Changing a minibinder against phosphoheptose isomerase

The starting design is a 66-residue minibinder with two helices joined by a loop, set against bacterial phosphoheptose isomerase. All structures and binding outcomes here come from prediction, and none has been measured.

Target: MSASPQDLLREAETRLERLTADAQNGALDAAIDLLVTALRDGGVIQAFGTGHSEAFAMEIAGRAGGLIPTNRIALRDIVLHGERPADVLTGSLEREPWVVDELMAVSPVTENDVFVIASNSGVNGSIVGVALWAKEHGHKVIAVTSLEHTARVEPKHPSGKRLSEIADVVIDNLAPYGDSTLQVTETISAGAISSITAAFIAQLLTLGVARTLAEAGEVPPMYISANIPGGDEHNAALEARYLDRLRRGA

Starting design: MSLQDRLDKKLAKARKEYRKYKKKMGRSPFFSPDPNNKKMQKLWRKYQFWADLVLAYLYLKRFLFS

A model of the two together, with the target as the first chain:
């Protein structure tokens, strides 16, 4: 059998081992420094992704074992926090540059925030548009993207730029062109890897920030599980320190 | 009026009610509630309830009619 569960495990293991070794050799230090600087300046990490890359934003923002000063930006915000009717939320919305001004008008961004943006292709109008908006408003941008994939697709934003050309720091998610790692037949592939590697990168960044703060004698502002005794009280006390900086919910 | 339109209006009303209370309490309307303010949290939960329903129905409708 040419595409076994063991084959998928090997594809994931190889990439996670490479990401780990790269991180231990300092490859994520620039990104971690941007995140730590923003937090020390009183900023919040603004995480954005569309489609399957929205999972990356969920791994950064508002979870147990994650940093408290984080927000998730999502295209649905123009409906849930804005004035658009729900029917605007089509599969093609992520391609539309016009969405950016409306999205950012309802996004909980403050002056010292840093952006982390995930997109495998890095070319959709909303992805590129949010990155450009962030840069134009003085925010640093960290990109999580497939360098192999983005290099092989055409830019789709009117600027002619892709996410990797805008960001201050680019992290390769090690996904191949088309994301699939396993050939099932001569024409059909499977074993999409980018969400697995992006989730690992999210945890490496979170860990790196927490370690950097702890080694400097600071207390990292981390969620703990709501399901352990005292967890809700701990998390509420820390969230109260970030009043008017955080947004949770759908 | 469609069901989606009615849900959108329920959401808008709950959002407005939450934001009005946030403003009355001297807080920014765009952020989550103070975890130590029970009324603010109750209004937020109502707002999020309608937000969840708006999304759930949108996706169900598109599944059934796509």
């Amino acid at each position: 059998m040419s595409a076994s569960p063991q084959d998928l495990l090997r594809e994931a293991e190889t990439r996670l081992e490479r990401l780990t070794a790269d991180a231990q050799n300092g490859a994520l230090d620039a990104a971690i420094d941007l995140l730590v600087t923003a937090l020390r300046d009183g900023g919040v990490i603004q995480a954005f992704g569309t489609g399957h890359s929205e999972a990356f934003a969920m791994e950064i923002a508002g979870r147990a074992g994650g940093l408290i000063p984080t927000n998730r930006i999502a295209l649905r915000d123009i409906v849930l926090h804005g004035e658009r009717p729900a029917d605007v939320l089509t599969g093609s919305l992520e391609r539309e540059p016009w969405v950016v001004d409306e999205l950012m008008a309802v996004s909980p961004v403050t002056e010292n925030d840093v952006f982390v943006i995930a997109s495998n292709s890095g070319v959709n109008g909303s992805i590129v548009g949010v990155a450009l908006w962030a840069k134009e408003h003085g925010h640093k941008v960290i990109a999580v993207t497939s360098l192999e994939h983005t290099a092989r697709v055409e830019p789709k934003h009117p600027s002619g730029k892709r996410l990797s050309e805008i960001a201050d720091v680019v992290i390769d998610n090690l996904a191949p062109y088309g994301d699939s790692t396993l050939q099932v037949t001569e024409t059909i592939s499977a074993g999409a890897i980018s969400s697995i590697t992006a989730a690992f990168i999210a945890q490496l960044l979170t860990l790196g920030v927490a370690r950097t703060l702890a080694e400097a004698g600071e207390v990292p502002p981390m969620y703990i599980s709501a399901n352990i005794p005292g967890g809700d009280e701990h998390n509420a006390a820390l969230e109260a320190r970030y009043l008017d900086r955080l947004r949770r919910g759908a | 009026m469609s069901l989606q339109d009615r849900l959108d209006k329920k959401l808008a009303k709950a959002r407005k009610e939450y934001r009005k209370y946030k403003k009355k309490m001297g807080r920014s309307p765009f952020f989550s509630p103070d975890p130590n303010n029970k009324k603010m949290q109750k209004l937020w939960r109502k707002y999020q309830f309608w937000a969840d329903l708006v999304l759930a129905y949108l996706y169900l409708k598109r599944f059934l009619f796509s």

The binder's helices lie against the target's stretch from Arg76 to Leu89, while its loop runs along the target's tail near Leu246. Each trial alters the reference, the best design so far. Changed residues are always the binder's.

Trial 1 makes two changes in the second helix, Ala51Gly and Leu58His. Ala51 rests on target Leu80, and Leu58 on Ala86 and Leu89. Would you expect a stronger or weaker binder?

Result: Stronger, as predicted, and this becomes the reference. Gly51 only grazes Leu80, but His58 keeps leucine's contacts, reaches Asp87 and hydrogen-bonds to the backbone of Ala86 and Leu89. A polar ring plausibly suits this exposed backbone, though neither change is tested alone.

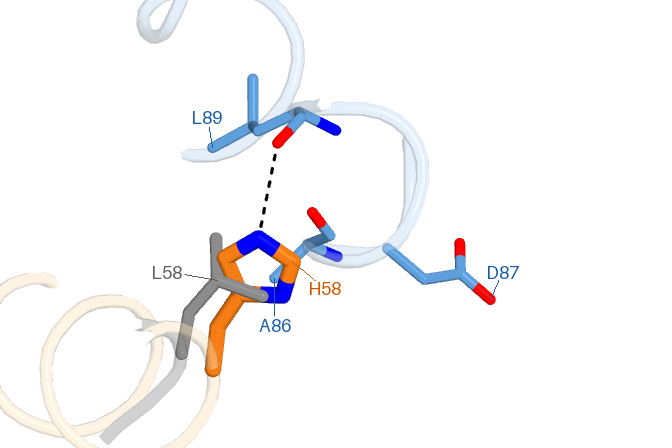
Leu58His beside target Ala86, Asp87 and Leu89, with the old side chain gray, the new one orange and target residues blue. Here and below, any dashes link polar atoms that lie close in one sampled model; the text follows the consensus of the predictions, so the two can differ.

Trial 2 is Asp34Ala, at a loop residue lying against target Leu243. Does predicted binding get better or worse?

Result: Worse, most likely. Alanine hardly reaches Leu243, and binder Ser28 loses its backbone hydrogen bond to Asp244. The aspartate may help shape the loop.

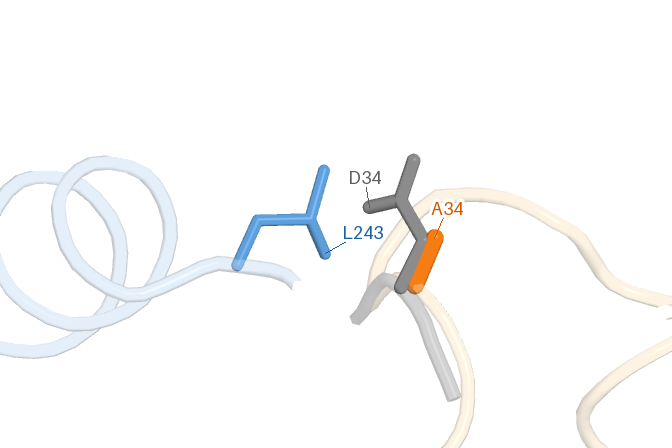
Asp34Ala beside target Leu243.

Trial 3 is Ser32Trp. This loop serine pairs backbone to backbone with target Leu246, touches Arg247 and hydrogen-bonds to Arg248's backbone. Would the change hurt the binder's grip?

Result: Yes, it is predicted to weaken binding. Tryptophan keeps the pairing and lies against all three residues, but the Arg248 bond goes, as does binder Lys22's salt bridge to Asp244. Its bulk may displace the loop.

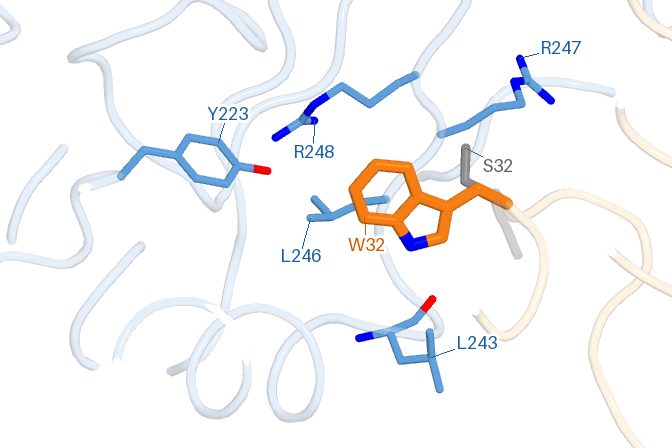
Ser32Trp among target Tyr223, Leu243, Leu246, Arg247 and Arg248.

Trial 4 combines Ser32Glu and Asp34Val, at the loop's contacts with target Leu246 to Arg248 and with Leu243. Does the variant gain or lose affinity?

Result: It loses a great deal of predicted affinity. Val34 still touches Leu243 and Glu32 still bonds to Arg248, but the pairing with Leu246 disappears, along with binder Phe31's contact there. A disturbed loop could be responsible, through either change.

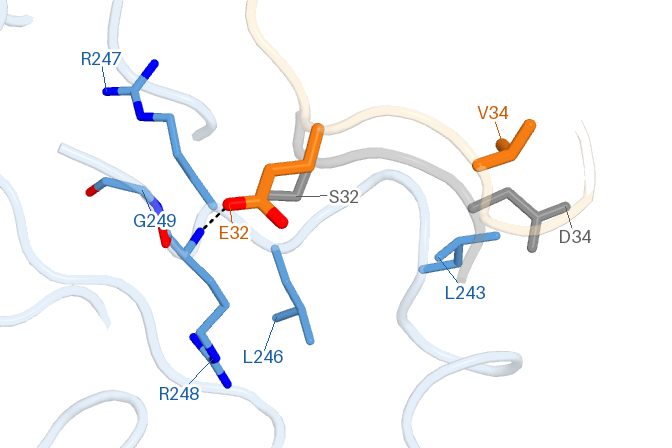
Ser32Glu and Asp34Val near target Leu243 and Leu246 to Gly249.

Trial 5 pairs Asp34Ser, beside target Leu243, with Tyr47Trp. From the second helix, Tyr47 hydrogen-bonds to target His81 and the backbone of Leu80. Is the interaction likely to be reinforced?

Result: No, it is predicted to be badly undermined. Ser34 only brushes Leu243. Trp47 keeps the Leu80 bond and reaches Ala250, but merely rests against His81. Tyrosine's hydroxyl may be missed, although the loop change could share the blame.

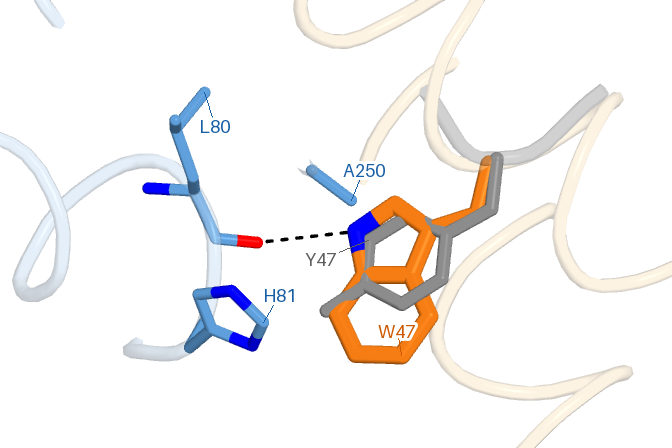
Tyr47Trp beside target Leu80, His81 and Ala250.

Trial 6 is Pro35Tyr, where the loop sits on target Ala236, Glu239 and Ala240. Would you expect a stronger or weaker binder?

Result: Weaker, by prediction. Tyrosine only skims Ala236 and Leu243. Compact, rigid proline probably fits this surface better.

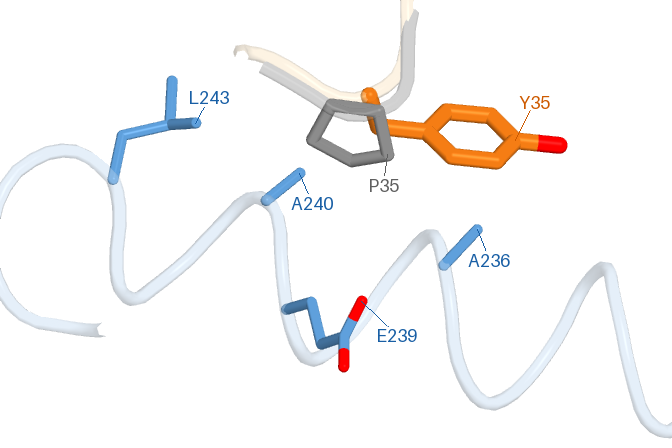
Pro35Tyr near target Ala236, Glu239, Ala240 and Leu243.

Trial 7 makes Arg27Pro and Phe30Tyr in the loop. Arg27 touches target Leu243 and forms a salt bridge with Asp244, while Phe30 rests on Val106 and bonds through its backbone to Arg247. Does modelled binding get better or worse?

Result: Most likely much worse. Pro27 makes no lasting contact, Tyr30 abandons both partners, and binder Phe31 leaves Pro108 and Asp244. The loop seems to rearrange, whether from the lost charge, proline's stiffness or the added hydroxyl.

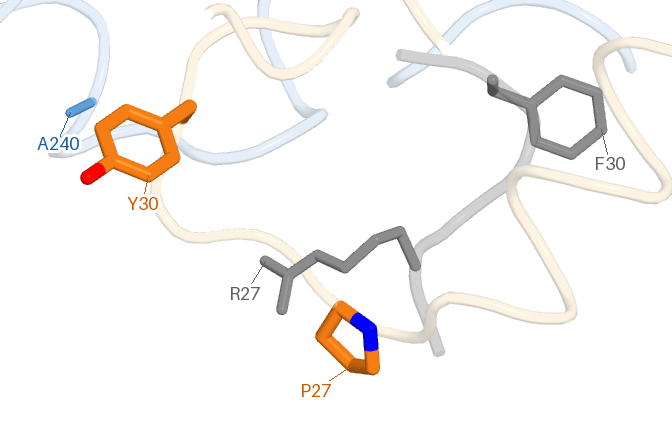
Phe30Tyr and Arg27Pro near target Ala240, with the old binder laid onto the new pose.

Trial 8 is Asp34Trp, again at the contact with target Leu243. Would it hurt the grip?

Result: Yes, predicted binding weakens. Tryptophan touches Leu243 and hydrogen-bonds to Asp244, but binder Arg27 loses Leu243 and Ser28 loses its Asp244 bond. With both smaller and larger replacements faring worse, aspartate's value may lie in organizing the loop.

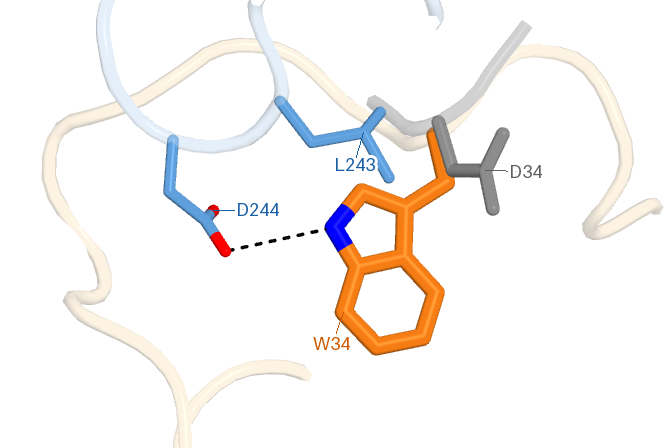
Asp34Trp beside target Leu243 and Asp244.

Trial 9 is Phe30Leu, at the loop residue touching target Val106 and bonding to Arg247. Does the variant gain or lose affinity?

Result: It gains predicted affinity and becomes the reference. Leucine keeps both contacts, while binder Phe31 reaches Thr110 and Arg19 forms a salt bridge with Glu83. The smaller hydrophobic side chain may let its neighbors settle. Ser28's bond is lost here too, so that loss alone is unlikely to explain the earlier setbacks.

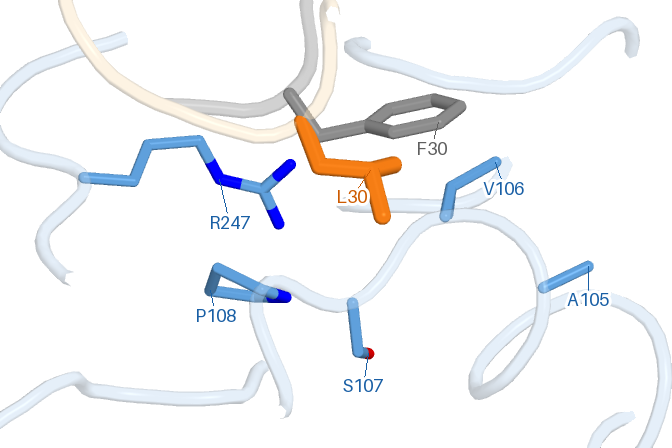
Phe30Leu beside target Ala105 to Pro108 and Arg247.

Trial 10 is Gln4Ile, at a first-helix residue that only grazes target Ala86. Is the interaction likely to be reinforced?

Result: No, it is predicted to be severely undermined. The variant has no reliable modelled placement on the target, which so faint an original contact does not explain.

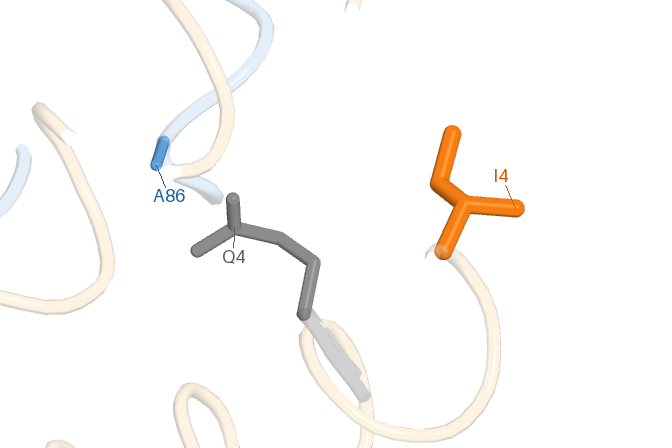
Gln4Ile near target Ala86, with the variant laid onto the earlier pose.

Trial 11 is Lys22Arg in the first helix, where lysine now scarcely reaches target Asp244. Would you expect a stronger or weaker binder?

Result: Neither; predicted binding is comparable, and the reference stays. Arginine forms a salt bridge with Asp244, but binder Phe31 loses Thr110 and Gln48 loses Ala250. The bridge may add little because binder Arg27 already pairs with that aspartate.

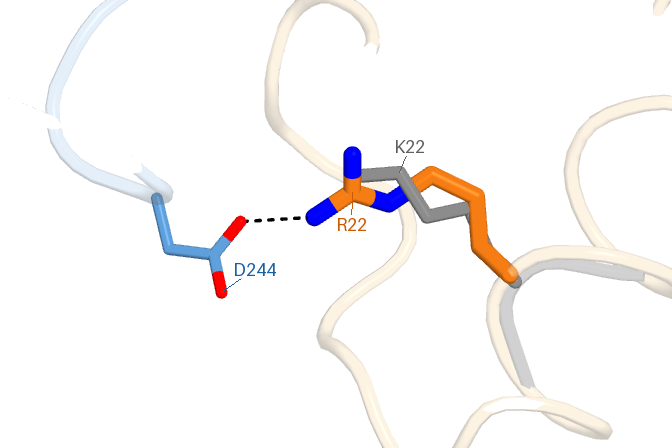
Lys22Arg beside target Asp244.

Trial 12 combines Lys22Arg, near target Asp244, with Lys42Arg, at a second-helix position with no lasting target contact. Does predicted binding get better or worse?

Result: Most likely neither, so neither change is kept. The Asp244 bridge appears again, while Arg42 finds no partner, consistent with a position outside the interface.

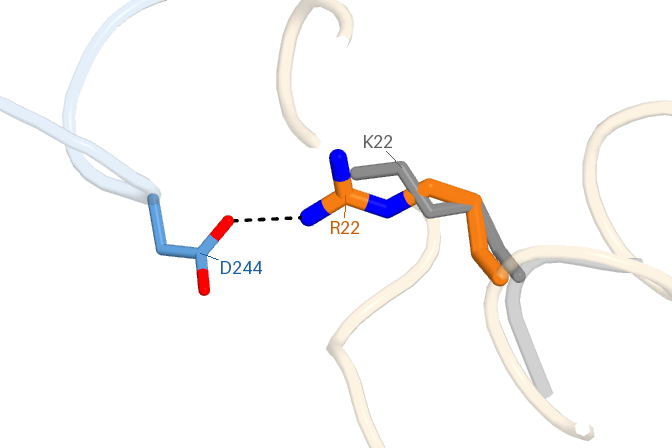
Lys22Arg beside target Asp244.

Trial 13 makes Leu30Phe and Ser32Asn. Leu30 contacts target Val106 and Arg247, and Ser32 bonds to Leu246 and Arg248. Would this hurt the grip?

Result: Yes, predicted binding falls sharply. Both positions keep those contacts, but Arg19's bridge to Glu83, Phe31's contact with Thr110 and Asp34's with Leu243 vanish. Restoring phenylalanine undoes an earlier gain, and asparagine may crowd the loop further.

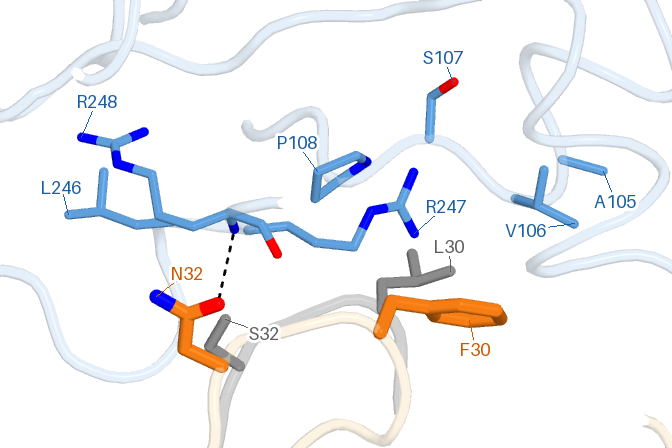
Leu30Phe and Ser32Asn near target Ala105 to Pro108 and Leu246 to Arg248.

Trial 14 is Arg62Gln in the second helix, where arginine hydrogen-bonds to the backbone of target Leu89. Does the variant gain or lose affinity?

Result: It loses heavily in predicted affinity, and no dependable binding arrangement emerges. Shorter, uncharged glutamine may be unable to hold that backbone.

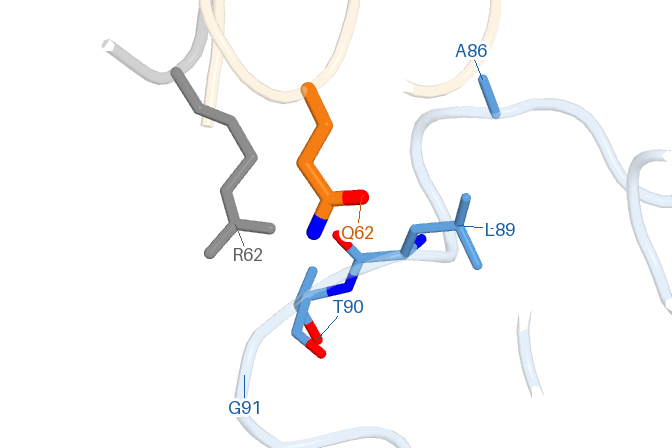
Arg62Gln near target Ala86, Leu89, Thr90 and Gly91, with the variant laid onto the earlier pose.

Trial 15 pairs Leu30Phe, at the contact with target Val106 and Arg247, with Leu55Asn. Leu55, in the second helix, lies against target Arg76 and Leu80. Is the interaction likely to be reinforced?

Result: No, it is predicted to be greatly undermined, with the binder's placement uncertain. Earlier designs accommodate Phe30, so suspicion falls on polar asparagine replacing a hydrophobic contact, though it is not tested alone.

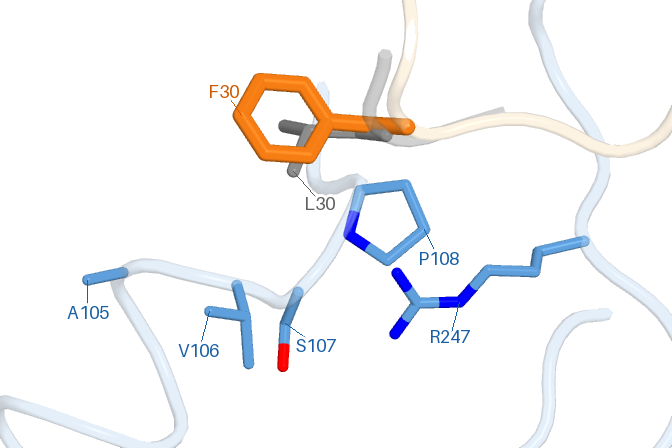
Leu30Phe beside target Ala105 to Pro108 and Arg247.

Trial 16 is Lys9Ala, at a first-helix position with no persistent target contact. Would you expect a stronger or weaker binder?

Result: Neither; predicted binding is about the same, and the reference stays. Alanine also makes no lasting contact, which probably explains the tolerance.

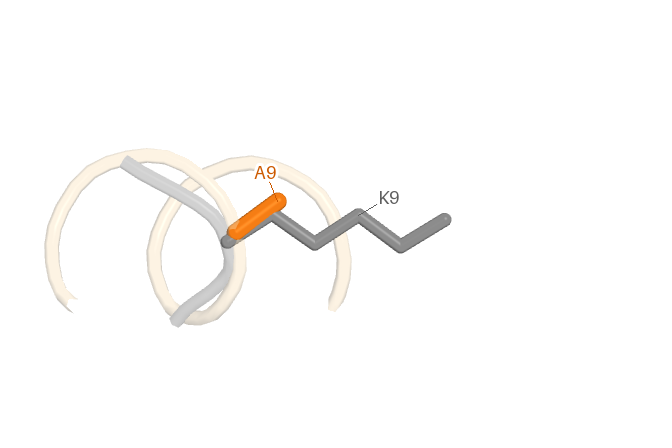
Lys9Ala, with no target residue close enough to draw.

The best design comes from trial 9 and carries Phe30Leu, Ala51Gly and Leu58His. Its modelled interface is confident, and its predicted binding is far better than the start's.

Final design: MSLQDRLDKKLAKARKEYRKYKKKMGRSPLFSPDPNNKKMQKLWRKYQFWGDLVLAYHYLKRFLFS

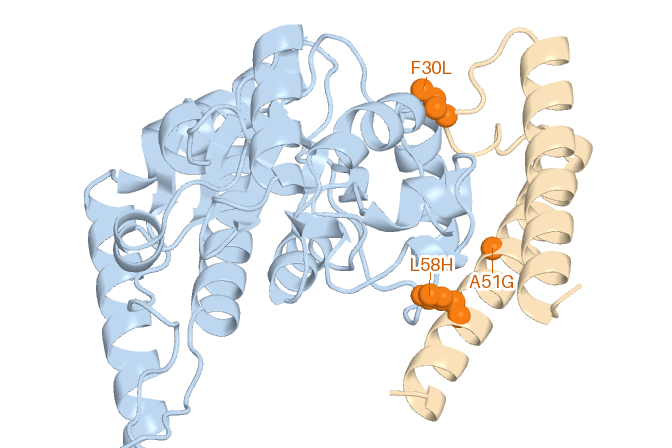
The final complex, with the target pale blue, the binder pale orange and side chains that differ from the start as orange spheres.

For the binder's helices, the predictions favor polar groups that reach the target's exposed backbone: Tyr47 at Leu80, His58 and Arg62 at Leu89, and the untested Arg15 and Arg19, which also pair with Glu83. Hydrophobic Leu55 covers target Leu80.

In the binder's loop, they favor leucine over an aromatic ring at position 30, Phe31 between target Pro108 and the tail, small Ser32 against Leu246, and Arg27 opposite Asp244, with Asp34 and Pro35 left in place. They argue against bulky replacements in this loop, a polar residue at 55, glutamine at 62 and, for unclear reasons, isoleucine at 4. An added salt bridge to Asp244 brings no predicted benefit.